A site that mixes oily side chains with acidic ones poses two problems at once: a binder must cover the nonpolar surface while leaving each charge with water or a partner. On the hydrogenase maturation factor HybG, such a site spans a helix, neighbouring strands and the N-terminal loop.

The target sequence is: MCIAWPMRLLEILPDHYGVAELDGVRRRVGLRLLSEVKVGDYVLVHAGYAIEKIDSAEAVTQLEILAELKAGVVKRA

The binder is a nanobody, which starts as: QVQLQESGGGLVQPGGSLRLSCAASGDTSNIVAMGWYRQAPGHQRELVAVKIIGRPPRYTESVKGRFTISRDNARKMVYLQMNSLKPEDTAVYYCNAAALISIGGILILRAYWGQGTQVTVSS

Co-folded model of the target and the binder:
Amino acid sequence: MCIAWPMRLLEILPDHYGVAELDGVRRRVGLRLLSEVKVGDYVLVHAGYAIEKIDSAEAVTQLEILAELKAGVVKRA
Amino acid sequence: QVQLQESGGGLVQPGGSLRLSCAASGDTSNIVAMGWYRQAPGHQRELVAVKIIGRPPRYTESVKGRFTISRDNARKMVYLQMNSLKPEDTAVYYCNAAALISIGGILILRAYWGQGTQVTVSS
């Protein structure tokens, strides 16, 4: 079961790609599934592709909750 | 598709108590976490407390032992009991809910926010 992660779009590249960031780590992501994005947008990323544009308030909150979920799982393992 | 409405903010003296309430409406069945954030002027919004279904509540360090998050599933409510309030607790407090939805076999965590309620701790 995979979770899509919010990432902030830093750069739009040719051929429907972009550079997105999570926690200071940059990753290349495919943008072909989205119709309109701009630098500064947050996008949900799954399997190297952006699947949905989300607003920044949702992204920040989602990241904080997901971090708490991962921390809880790690501590129990 | 989730609407959150906060209440219970106000002005209180240091050492006082307040209880914040948040009513959730709409498609609430997939909510997996509810929580409270706060934002003081000139500061970033910060997590205060979060309750994830099936897990103990978590609190930011500065409020541990003073604040308690609780949930009433029957009334679709979440509460924040704030005791021993300090001037540094002054902020707008926001209710937050996270819903886990599945689209095409992919789990997406979608968050919702209330409008905020002001808490002011001042003599």
């Amino acid at each position: 079961m995979c979770i899509a992660w919010p990432m902030r779009l830093l750069e739009i590249l040719p051929d429907h790609y972009g550079v997105a960031e999570l926690d200071g780590v940059r990753r290349r992501v495919g943008l072909r599934l989205l119709s309109e994005v701009k630098v500064g947008d947050y996008v949900l990323v799954h399997a190297g592709y952006a699947i949905e544009k989300i607003d920044s308030a949702e992204a920040v909150t989602q990241l904080e909750i997901l971090a708490e979920l991962k921390a809880g799982v790690v501590k129990r393992a | 598709q989730v609407q959150l409405q906060e209440s219970g903010g106000g002005l209180v003296q240091p050492g006082g108590s307040l209880r914040l309430s948040c009513a959730a409406s709409g498609d609430t069945s997939n909510i997996v976490a509810m929580g409270w954030y706060r934002q003081a002027p000139g500061h970033q919004r910060e997590l205060v407390a979060v309750k994830i279904i099936g897990r103990p509540p978590r609190y930011t360090e500065s409020v541990k032992g003073r604040f308690t998050i609780s949930r009433d599933n029957a009334r679709k409510m979440v509460y924040l009991q704030m005791n021993s309030l300090k001037p540094e607790d002054t902020a707008v407090y926001y209710c937050n809910a996270a819903a886990l939805i599945s689209i095409g076999g992919i789990l997406i965590l979608r968050a919702y926010w209330g409008q905020g309620t002001q808490v002011t701790v001042s003599s």

Structures and outcomes alike come from computer prediction, with nothing measured in a laboratory. Numbering runs sequentially along each chain, without an antibody scheme. Each variant is compared with the template, the best design so far. Initially that is the starting nanobody, which has no reliable placement on HybG.

## Positions 58, 109 and 110

What happens when the binder takes Arg58 to Tyr in CDR2, with Leu109 to Thr and Arg110 to His in CDR3? The variant scores below the template. Losing two positive charges may be costly near an acidic site, but the placement stays uncertain and no single replacement can be blamed.

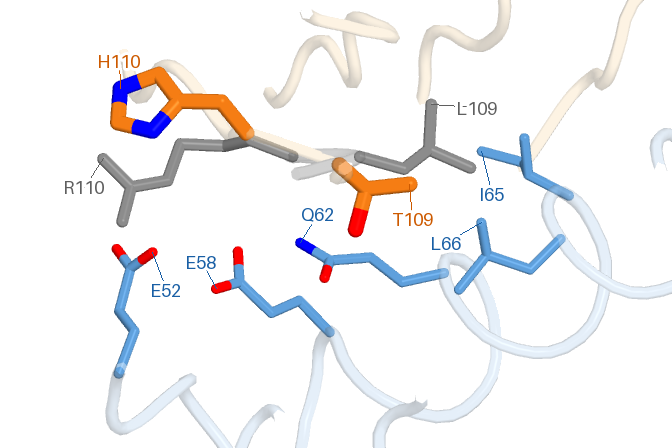
Leu109 to Thr and Arg110 to His near target Glu52, Glu58, Gln62, Ile65 and Leu66, with old side chains gray, new ones orange and target residues blue. Here and below, any dashes link polar atoms that lie close in one sampled model; only those that persist from model to model count as bonds in the text.

## Position 102

How does Ser102 to Leu in CDR3 fare? It scores about level with the template and is set aside. A small hydroxyl side chain becomes a larger, oily one, which finds no consistent partner on HybG.

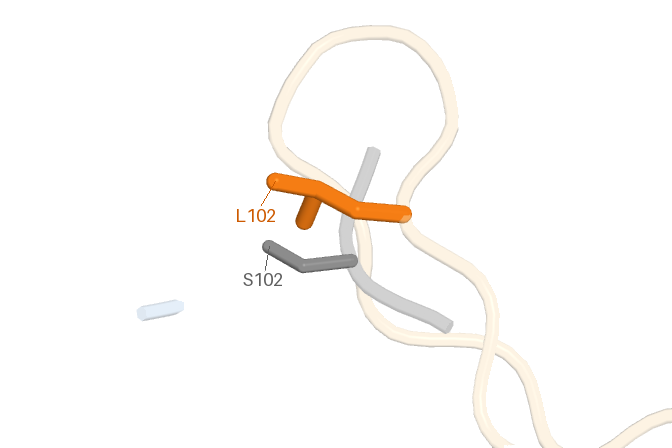
Ser102 to Leu, with the old binder overlaid on the new pose and no target residue close enough to draw.

## Position 106

Does Ile106 to Leu, which moves a side-chain branch in CDR3, matter? The score hardly shifts, so isoleucine stays. Although the template's placement is uncertain, the leucine is modelled against target Cys2, Ile3, Ala4 and His46. Plausible contacts alone do not guarantee a gain.

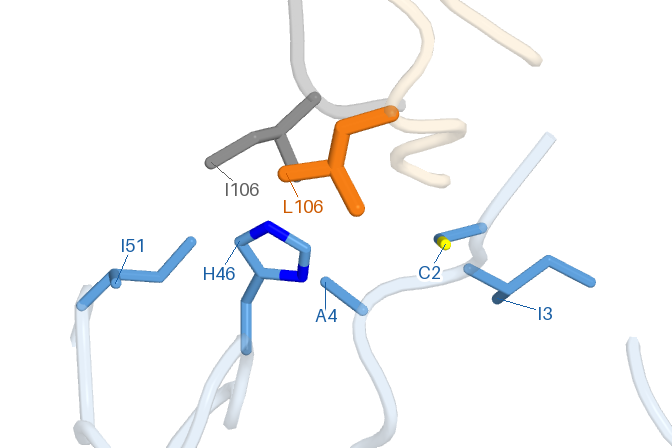
Ile106 to Leu beside target Cys2, Ile3, Ala4, His46 and Ile51.

## Position 107

What does Leu107 to Val do in CDR3? It roughly ties with the template and is not kept. Valine is shorter and still nonpolar, and neither version settles convincingly on the target.

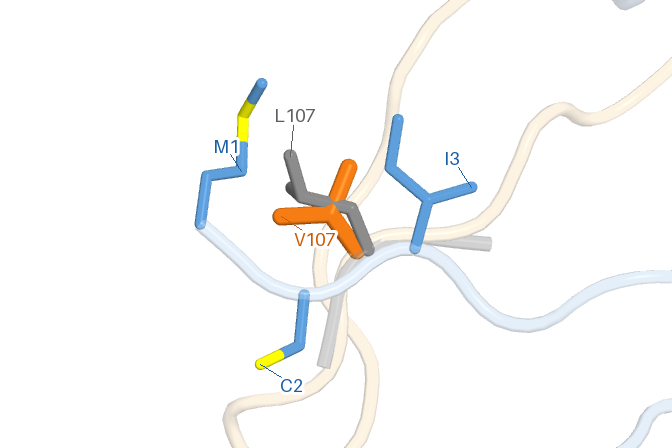
Leu107 to Val with target Met1, Cys2 and Ile3.

## Position 58

What follows from Arg58 to Trp in CDR2? This variant scores below the template. Both aromatic replacements here have accompanied a drop, suggesting that arginine's charge or flexibility is useful, though no dependable contacts confirm it.

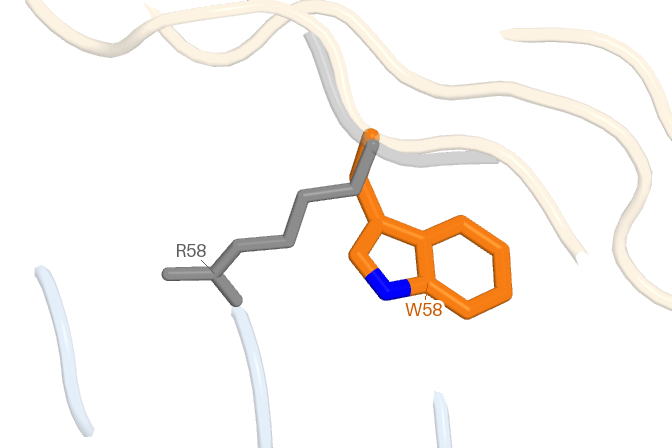
Arg58 to Trp, with the old binder overlaid on the new pose and no target residue within drawing range.

## Position 109

How does CDR3 respond to Leu109 to Lys? The result falls below the template. Lysine would be costly to bury if this position faces nonpolar surface, but with both poses uncertain that remains an inference.

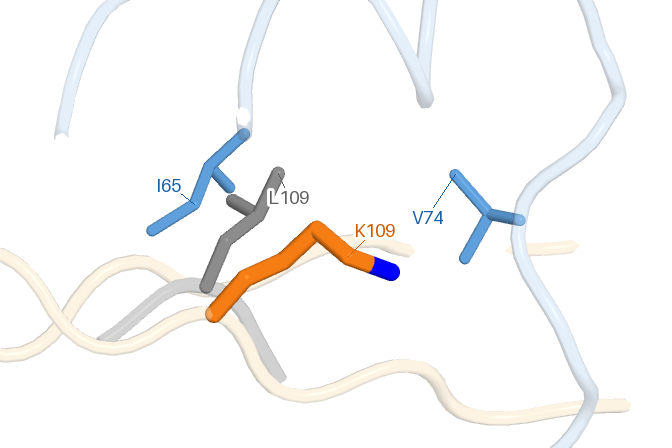
Leu109 to Lys near target Ile65 and Val74, with the old binder overlaid on the new pose.

## Position 110

What is the effect of Arg110 to Asn in CDR3? The score is essentially unchanged, and arginine is retained. The shorter, neutral asparagine makes no lasting target contact, and the charge seems dispensable in this background.

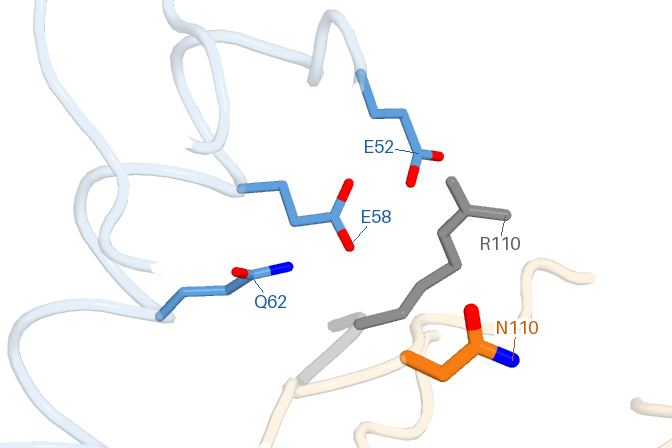
Arg110 to Asn with target Glu52, Glu58 and Gln62.

## Positions 55, 58 and 107

What if Arg55 to Leu and Arg58 to Phe in CDR2 accompany Leu107 to Lys in CDR3? Together they score below the template. This fits the earlier losses of Arg58, but three replacements and an unsettled pose leave the cause open.

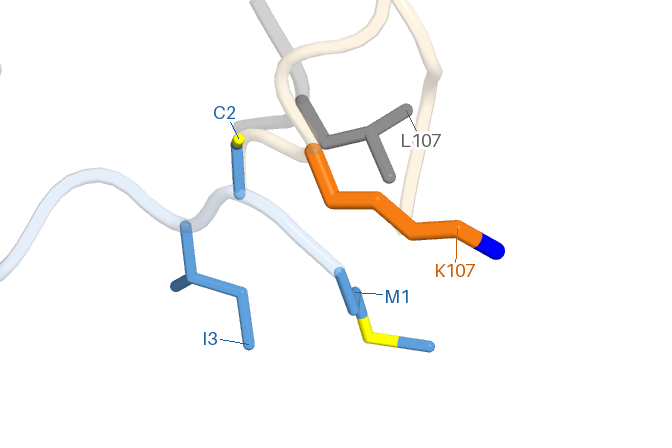
Leu107 to Lys beside target Met1, Cys2 and Ile3.

## Positions 52, 108 and 111

How do Ile52 to Gly in CDR2, and Ile108 to Gly and Ala111 to Asp in CDR3, combine? They score below the template. The glycines remove nonpolar bulk and may loosen the loops, while aspartate could repel the target's acids. No trustworthy pose distinguishes these possibilities.

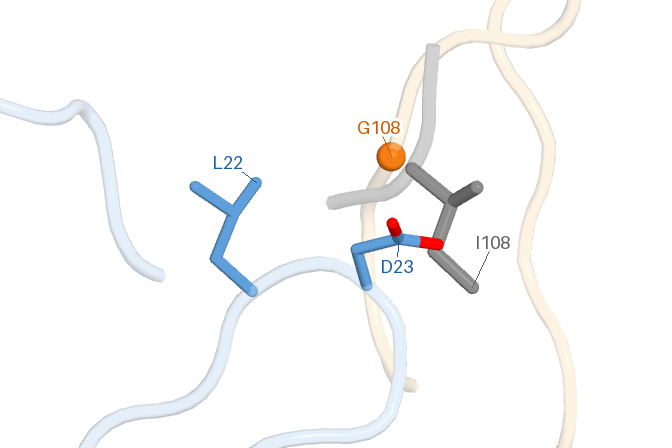
Ile108 to Gly near target Leu22 and Asp23, with the old binder overlaid on the new pose.

## Positions 96, 106 and 107

What comes of Asn96 to Pro, Ile106 to Val and Leu107 to Phe, all in CDR3? The variant lands below the template. Proline restricts the backbone and might distort the loop's base, but its effect is not isolated and the contacts are too uncertain to help.

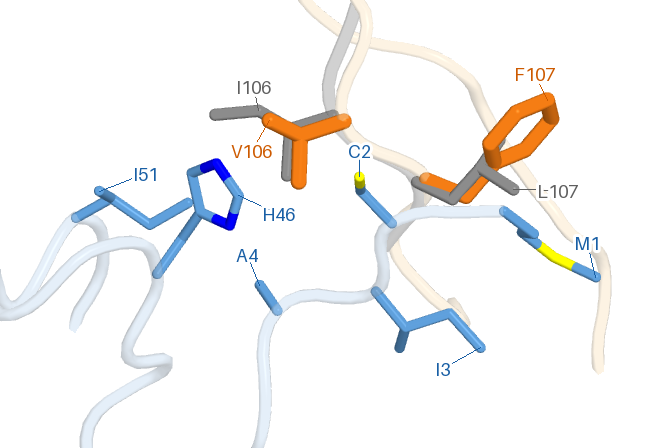
Ile106 to Val and Leu107 to Phe with target Met1 through Ala4, His46 and Ile51.

## Position 55

What does Arg55 to Leu do alone in CDR2? It scores on a par with the template and is not adopted. The pose remains unresolved, but the earlier drop involving this replacement probably depended on its companions.

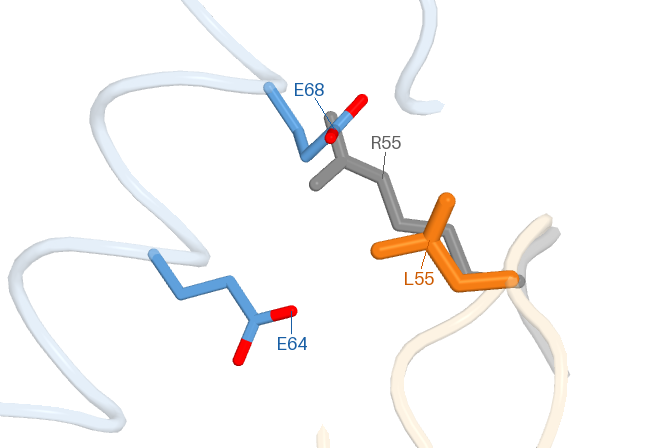
Arg55 to Leu near target Glu64 and Glu68, with the old binder overlaid on the new pose.

## Position 56

Does Pro56 to Met in CDR2 make a difference? The two designs score much alike, so proline stays. Exchanging a rigid ring for a flexible chain leaves the placement in doubt.

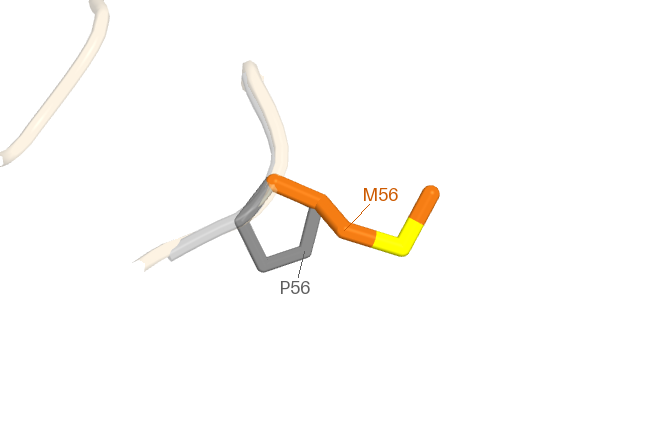
Pro56 to Met, with the old binder overlaid on the new pose and no target residue near enough to show.

## Position 107 again

How does Leu107 to Gln in CDR3 compare? It scores above the template and takes its place. An uncertain placement gives way to a defined one: Gln107 rests against target Met1 and Ile3, and its backbone hydrogen-bonds to the backbones of Cys2 and Ala4, much as paired strands do. Such bonds do not require a glutamine side chain, so the contacts do not explain why this residue helps.

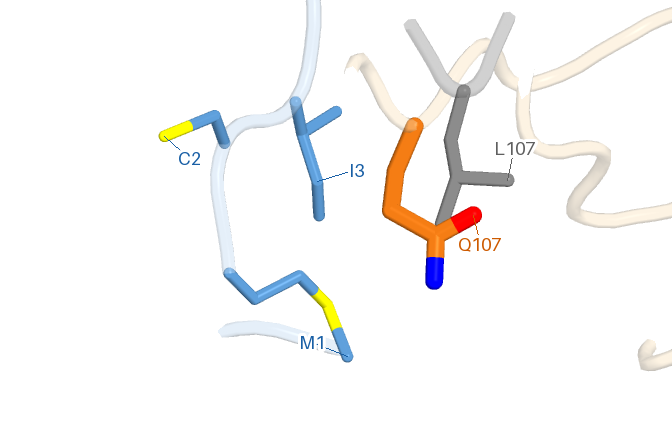
Leu107 to Gln with target Met1, Cys2 and Ile3.

## Position 108

With Gln107 in place, what does the neighbouring Ile108 to His do? It scores below the template and is dropped. Isoleucine only grazes target Ala4, Leu44 and Ile51, yet with histidine the binder loses its dependable placement. A polar ring may suit this oily patch poorly, or isoleucine may help shape the loop.

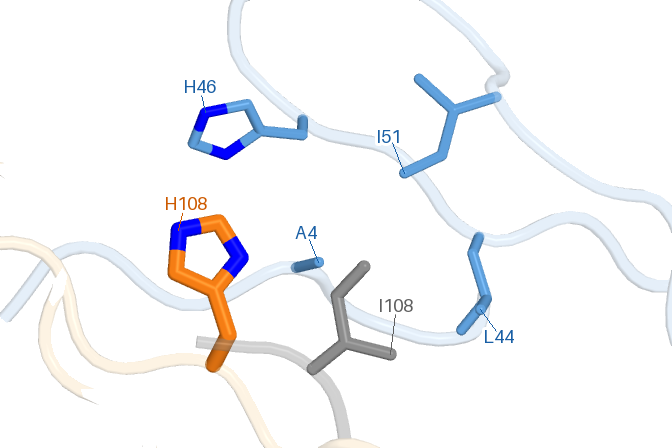
Ile108 to His beside target Ala4, Leu44, His46 and Ile51.

## Position 111

What happens with Ala111 to Leu in CDR3? The variant scores far above the template and succeeds it, carrying Gln107 along. Alanine touches only target Glu58, whereas leucine also reaches Thr61 and Gln62, a turn further along the helix. It probably covers the carbon-rich portions of these polar side chains. Elsewhere, binder Leu100 gains contact with target Ile3, suggesting that the loop as a whole sits better.

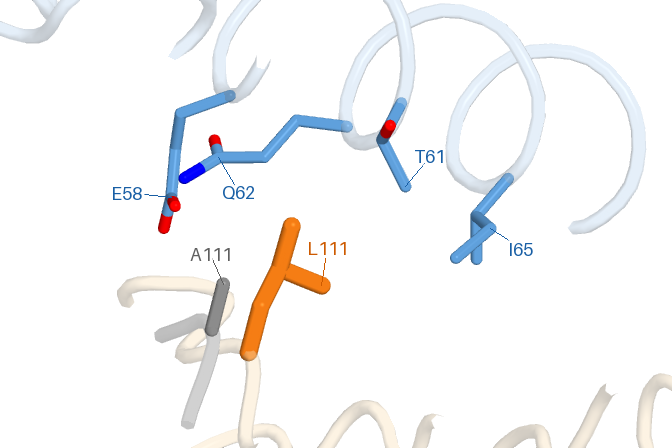
Ala111 to Leu with target Glu58, Thr61, Gln62 and Ile65.

## Positions 57, 102 and 107

What results from Pro57 to Ile in CDR2, with Ser102 to Leu and Gln107 to Leu in CDR3? The combination scores above the template, and all three are kept. Position 57 has no consistent target contact before or after. Leu102 meets target Met1, where serine had no regular partner. Leu107 keeps glutamine's contacts with target Met1, Ile3 and Ala4, and restores the backbone bond to Cys2 that the template lacks. Binder Leu109, meanwhile, loses a backbone hydrogen bond to target Gln62.

No replacement can take sole credit. Leu102 made little difference earlier and Leu107 is the starting residue, so their value may depend on the surrounding sequence.

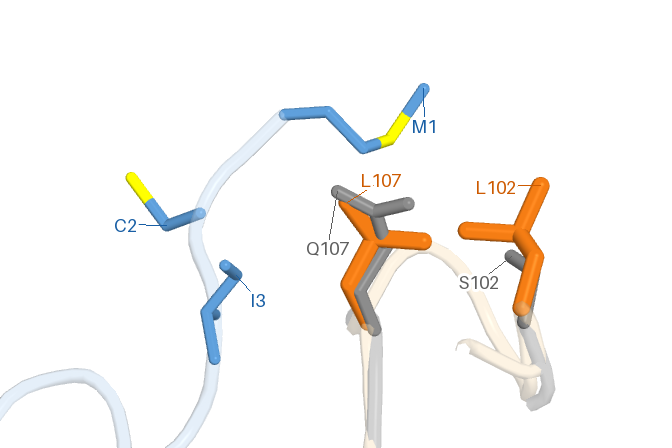
Gln107 to Leu and Ser102 to Leu beside target Met1, Cys2 and Ile3.

## What HybG wants from a binder

This last variant is the best overall, scoring far above the start with a confidently predicted interface. Its net replacements are Pro57 to Ile, Ser102 to Leu and Ala111 to Leu.

Its sequence is: QVQLQESGGGLVQPGGSLRLSCAASGDTSNIVAMGWYRQAPGHQRELVAVKIIGRPIRYTESVKGRFTISRDNARKMVYLQMNSLKPEDTAVYYCNAAALILIGGILILRLYWGQGTQVTVSS

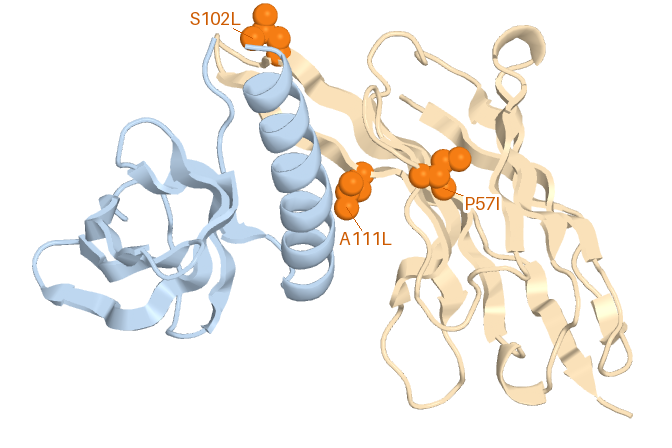
The whole final complex, with the target pale blue, the binder pale orange and side chains that differ from the start as orange spheres.

The predictions favor a largely nonpolar CDR3 spanning the site. Binder Leu100, Leu102 and Leu107 cover target Met1 and Ile3, while Ile106 lies against target His46 and Ile51. Position 107 pairs its backbone with the target's N-terminal loop, which either leucine or glutamine can do.

Along the helix, they favor leucine over alanine at binder position 111, the clearest single gain, and Leu109 against target Gln62, Ile65 and Leu66. Binder Val32, Ala33, Ile52 and Ala98 extend the nonpolar cover over target Ile65 and Leu69. From the framework, Tyr37 meets target Thr61, and Trp113 hydrogen-bonds to target Glu58.

Arginines answer the acids in the modelled complex: binder Arg55 and Arg58 form salt bridges with target Glu68, and Arg110 with target Glu52. Of these, only Arg58 shows a cost when replaced alone, although all three comparisons involve the poorly placed starting design.

The predictions disfavor tryptophan at 58, histidine at 108 and lysine at 109. The case against glycines at 52 and 108, proline at 96 or aspartate at 111 is weaker, because each appears only alongside other replacements.